An arginine projected from a helix of the target, a bacterial GxxExxY protein, offering both a charged tip for hydrogen bonds and a long hydrocarbon stem for nonpolar contact. The starting design, a 68-residue minibinder, laid two helices across this site.

Target sequence: MAGDYDNRGGYNRHHRGGYGGHHGGRHGGHSGNRRPGGQLDELDPALTELSRRVIGCAIEVHKELGPGYPLEVYKKSLQIELKAEEIPFKADHPFEVEFDGEIVGTVTADLFIGDRFLVGIMAEHMEIGTQPRSELRAKLRAADFELGLIINFGERRLKDGLVRVLNPDKLRELRGEVDEDEYEYVDEDEEETGEKAAAGAESESDTEE

Starting binder sequence: QEEELSPRERALQRLFEEFLDKMHDAYEELRERFKATTPEDFEARRAARRERFRALQEELQAAIAAQQ

All structures and binding effects here, however believable, were computed rather than measured.

That arginine, R52, met the binder's F19, F53, Q57 and L60. The binder's first helix covered the target's nonpolar I55, I59 and L162, while arginines on its second paired with target glutamates. Each variant was built on, and compared with, the best design so far, called the working design.

Introducing F53L was predicted to raise binding greatly. On the second helix, phenylalanine had rested against the target's R52 and R53. Leucine kept only R53, the binder shifted, and its Q57 reached the target's E49. The smaller side chain may have let the helix settle more comfortably. This became the working design.

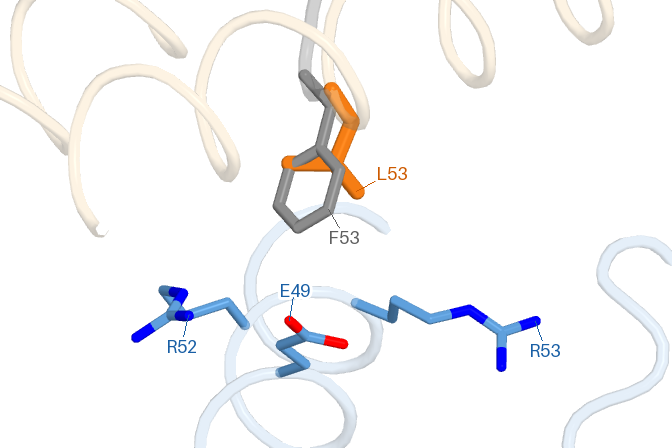
F53L beside target E49, R52 and R53, with the old side chain gray, the new one orange and target residues blue. The close-ups each come from a single predicted structure, whose polar contacts are dashed; the discussion ignores those that don't recur across predictions.

With E3A, E28I and Q57L, predicted binding weakened sharply. E3 had only grazed the target, but E28 had formed a salt bridge with target K63, and Q57 a hydrogen bond with R52. Nonpolar replacements could supply neither bond, and no reliable bound arrangement emerged, though no single swap could be blamed.

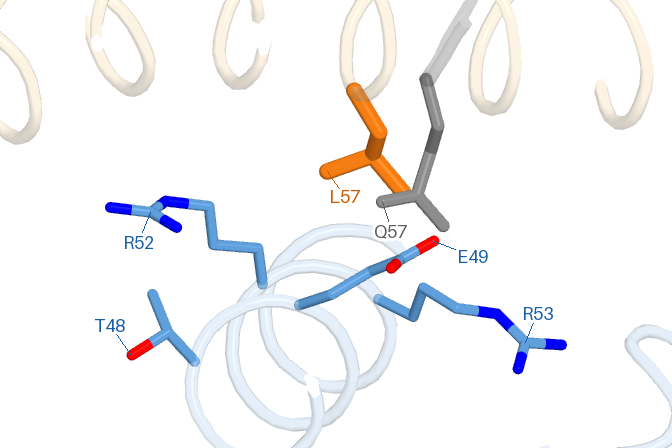
Q57L with target T48, E49, R52 and R53.

The modelled outcome of L5M and M23A was a large loss of engagement. Loop position 5 had no lasting contact either way. On the first helix, M23 had leaned on target I59, which alanine scarcely reached, and the shifted binder also lost contacts with the target's E49, R53 and A84.

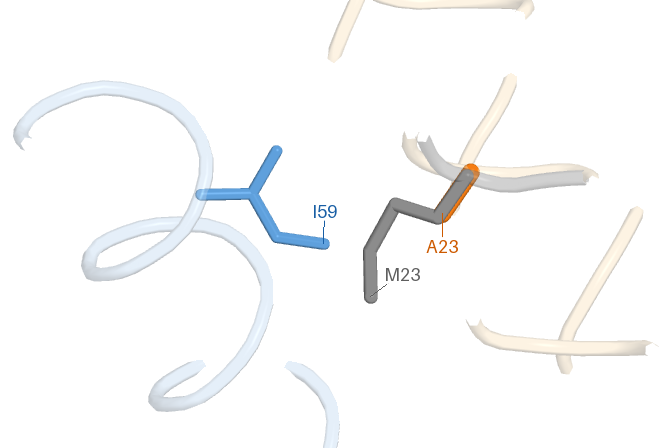
M23A near target I59, with the old binder laid onto the new pose.

In a word, the prediction for E9D and L12D was worse. On the first helix, position 9 lost the target's G38, and position 12 moved from D41 to L40. Despite new packing elsewhere, the binder's R8 lost its bridge to D41, and L60 left R52. An added negative charge near the acidic D41 may have contributed.

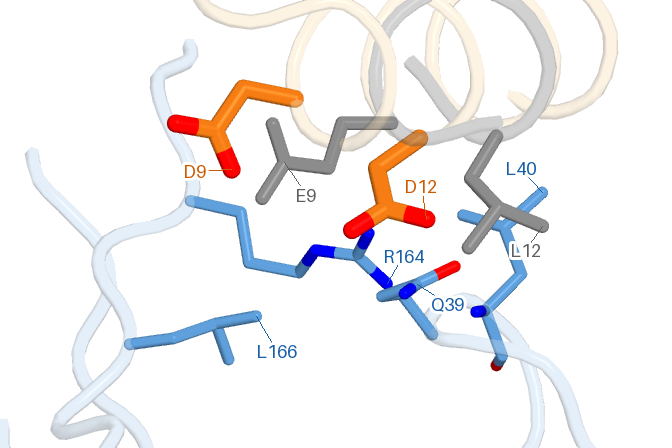
L12D and E9D with target Q39, L40, R164 and L166, the old binder superimposed on the new pose.

Introducing E28Q was expected to leave binding about intact. The salt bridge to target K63 became a hydrogen bond, and the binder's H24 gained a backbone hydrogen bond to that lysine. A neutral polar partner apparently sufficed, but the working design kept E28.

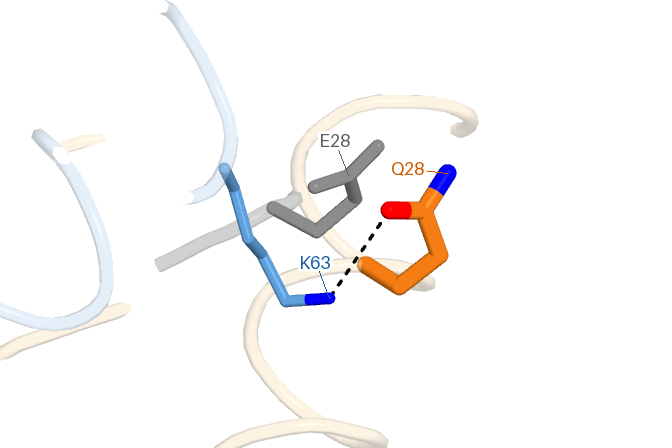
E28Q beside target K63.

With R8Y and L20S, computed binding fell steeply. Tyrosine lacked the charge that had paired R8 with target D41, and serine was a small, polar substitute for a leucine lying against target K159 and L162. Either loss might explain why this variant could not be placed with confidence.

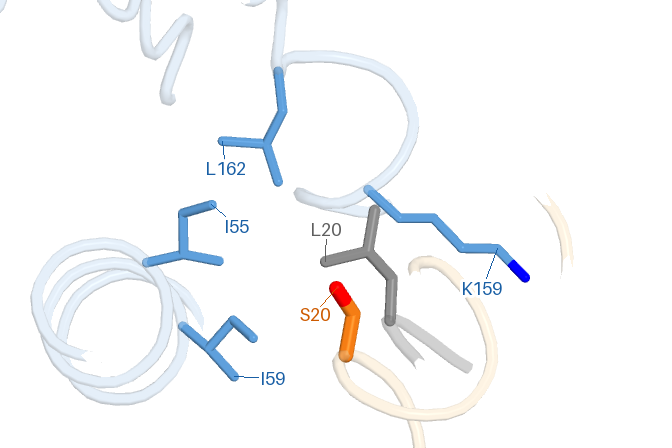
L20S among target I55, I59, K159 and L162.

The predicted outcome of S6T, Q13E and H24M was an improvement. Neither T6 nor E13 held a steady contact, although Q13 had brushed target R164. H24 had hydrogen-bonded to target K63, whereas methionine lay against I59, R157 and K159, and the neighboring binder residue M23 gained I55. Broader nonpolar coverage was a plausible cause, though not isolated. All three swaps were carried forward.

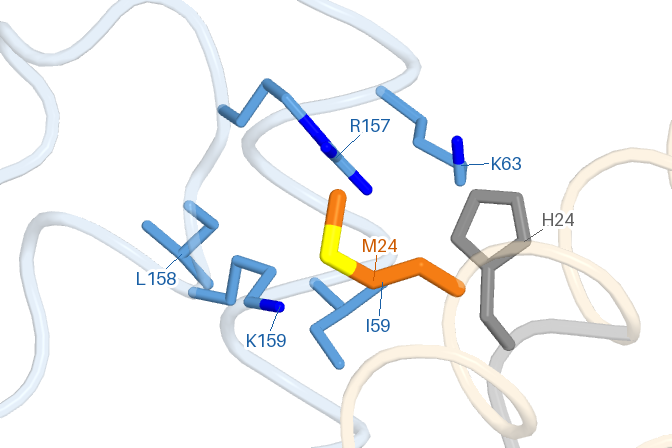
H24M with target I59, K63, R157, L158 and K159.

Summed up in a word, F19W with Q57S was better in the prediction. The larger ring at 19 kept target R52 and extended to I55, while serine gave up glutamine's hydrogen bond to R52 and its contact with E49. As the binder shifted, its E13 bridged to R164, F16 reached L162 and L53 reached R52, although M23, M24 and Y27 each lost some packing. The larger and smaller side chains may have complemented each other around R52, and both entered the working design.

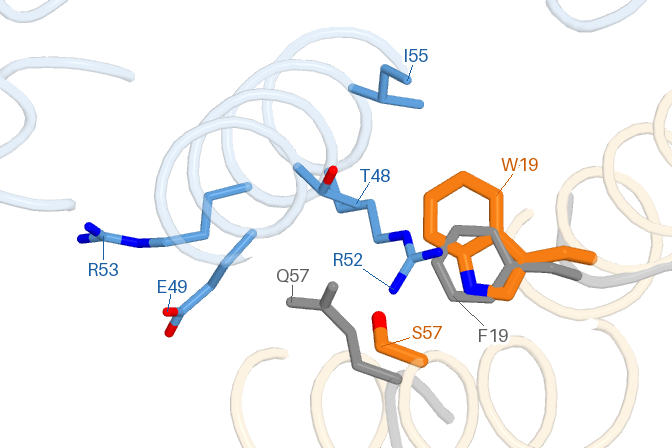
Q57S and F19W with target T48, E49, R52, R53 and I55.

Introducing E9Q, R45K and R49T was predicted to lower binding severely. E9 had only skimmed the target, but on the second helix R45 had bridged to target E60 and E64, and R49 to E60 and E81. Lysine kept the charge with less reach, and threonine had neither. A weaker hold on this acidic patch probably explained the lack of a dependable pose.

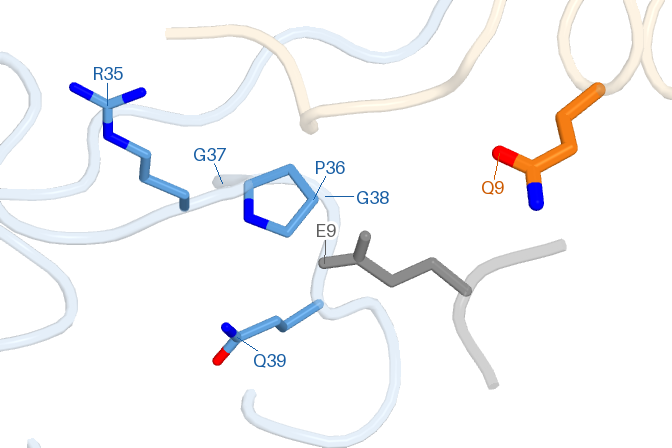
E9Q near target R35 through Q39, with the variant laid onto the earlier design's pose.

With L5M alone, modelled binding held steady. The pose shifted, but neither side chain stayed in touch with the target, and the swap was not kept. This pointed to M23A as the likely cause of the earlier loss, although the working design had since changed.

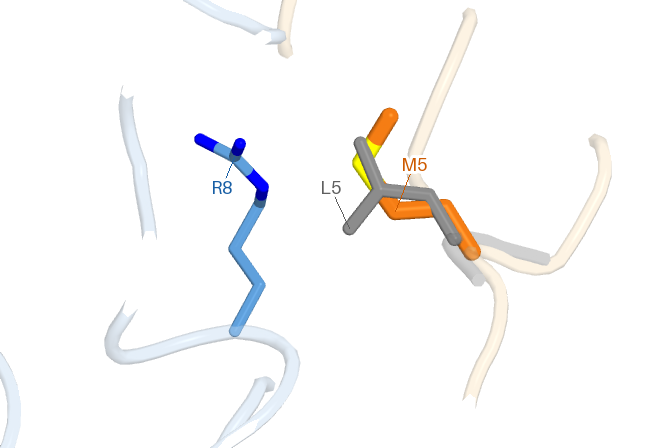
L5M with target R8, the old binder superimposed on the new pose.

The computed outcome of L60V was a large loss. Leucine on the second helix had lain against target R52, whereas valine met E72, V73 and K76 in a different pose altogether. Shorter and branched nearer the backbone, valine may have fitted the arginine's stem poorly.

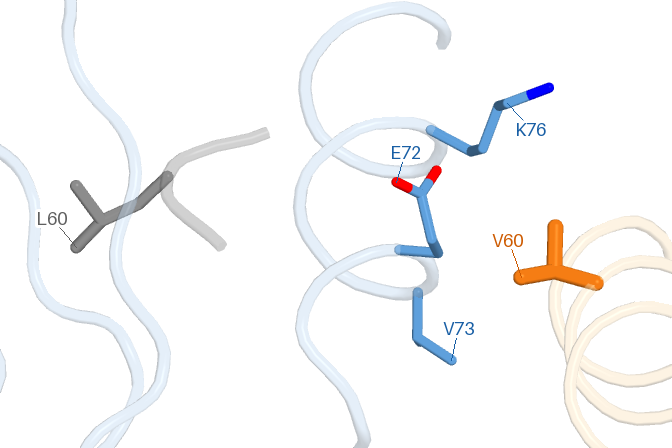
L60V with target E72, V73 and K76, the old binder laid onto the new pose.

Put briefly, D21V, E28A and L60I were predicted to be far worse. The first two swaps removed the acids bridging to target K159 and K63, and the third reshaped a side chain that had touched R52. No convincing complex emerged, and the effects could not be separated.

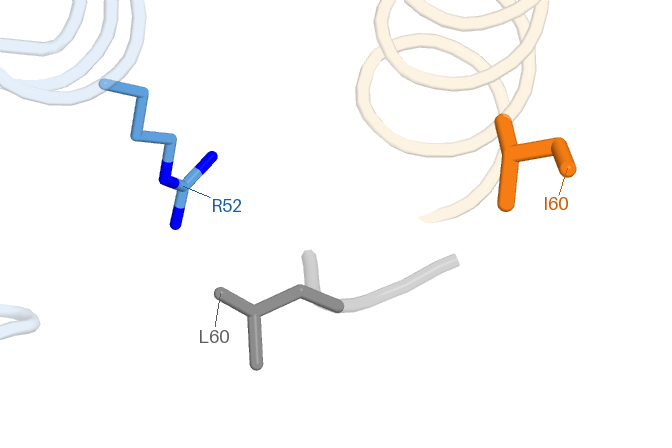
L60I beside target R52, with the variant placed on the earlier design's pose.

Introducing L12Q and L53K was expected to lower binding greatly. L12 had made only glancing contact with target D41, but L53 had nestled against R52 and R53. Lysine there would put a positive charge beside both arginines, a plausible reason why the variant found no reliable placement.

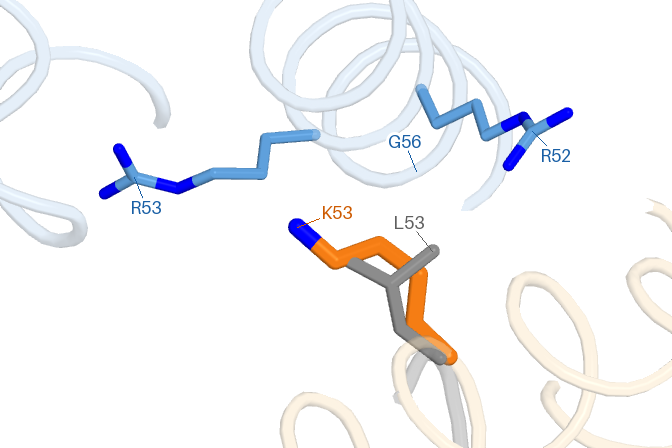
L53K with target R52, R53 and G56, the variant overlaid on the earlier design's pose.

With E9F, F16D and R49N, predicted binding dropped sharply. Position 9 had been marginal, but F16 had sat against target I55, L162 and R164, a largely nonpolar setting ill suited to aspartate. Asparagine could not replace R49's salt bridges to E60 and E81. Either change might have left the pose as uncertain as it was.

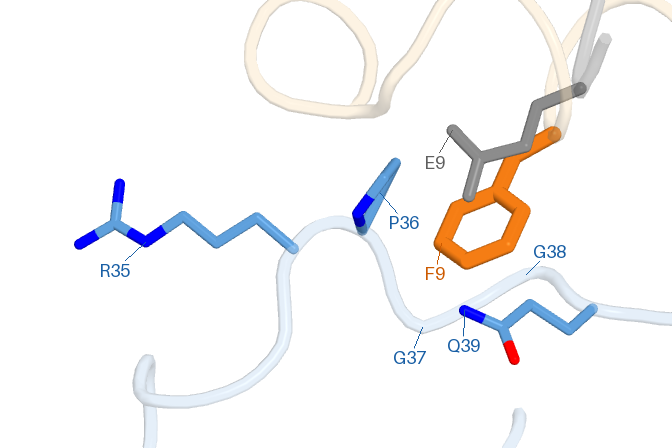
E9F near target R35 through Q39, with the variant laid onto the earlier design's pose.

The modelled outcome of Q1S and L5M was essentially no change. Both positions lay in the binder's opening loop, without lasting target contact before or after. Neither swap was kept.

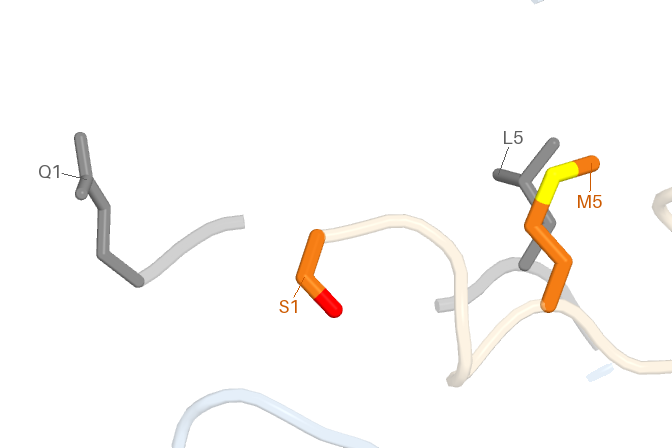
L5M and Q1S, with the old binder laid onto the new pose and no target residue close enough to draw.

In short, F16I with L60I was computed to be far worse. The binder took a different pose, in which position 16 kept target R164 but traded I55 and L162 for L166, and position 60 left R52 for V73 and K76. Both swaps preserved nonpolar character, suggesting that shape mattered too.

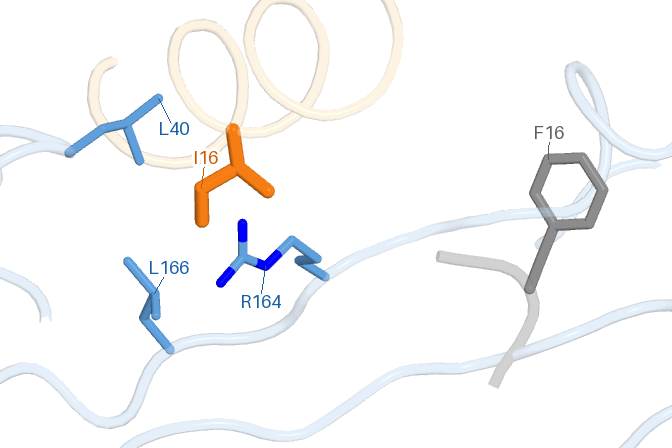
F16I with target L40, R164 and L166, the old binder superimposed on the new pose.

The best design overall carried S6T, Q13E, F19W, H24M, F53L and Q57S, and was predicted to bind far better than the start.

Final binder sequence: QEEELTPRERALERLFEEWLDKMMDAYEELRERFKATTPEDFEARRAARRERLRALSEELQAAIAAQQ

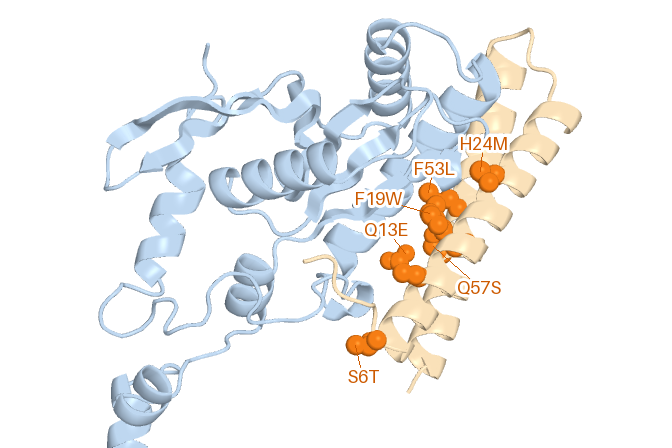
The whole final complex, with the target pale blue, the binder pale orange and side chains that differ from the start as orange spheres.

The predictions favored a binder that surrounded the target's R52 with well-fitted nonpolar side chains: tryptophan at 19, introduced alongside serine at 57, and leucines at 53 and 60, with Q61 supplying a hydrogen bond. Along the first helix, they favored substantial hydrophobic residues, F16, L20, M23, M24 and Y27, over the target's I55, I59 and L162.

Around that core, they favored complementary charge. Binder arginines at 31, 45, 46, 49 and 50 faced the target's E60, E64, E81 and E85, and binder R8 paired with D41. Acids at 13, 21 and 28 met the target's R164, K159 and K63, although glutamine served about as well at 28. The clearest thing to avoid was valine at 60, and isoleucine there appeared only in much poorer variants. Combined swaps also argued, less directly, against shrinking 16, 20 or 23, placing an acid at 12 or a positive charge at 53, and removing the arginines that faced the acidic patch.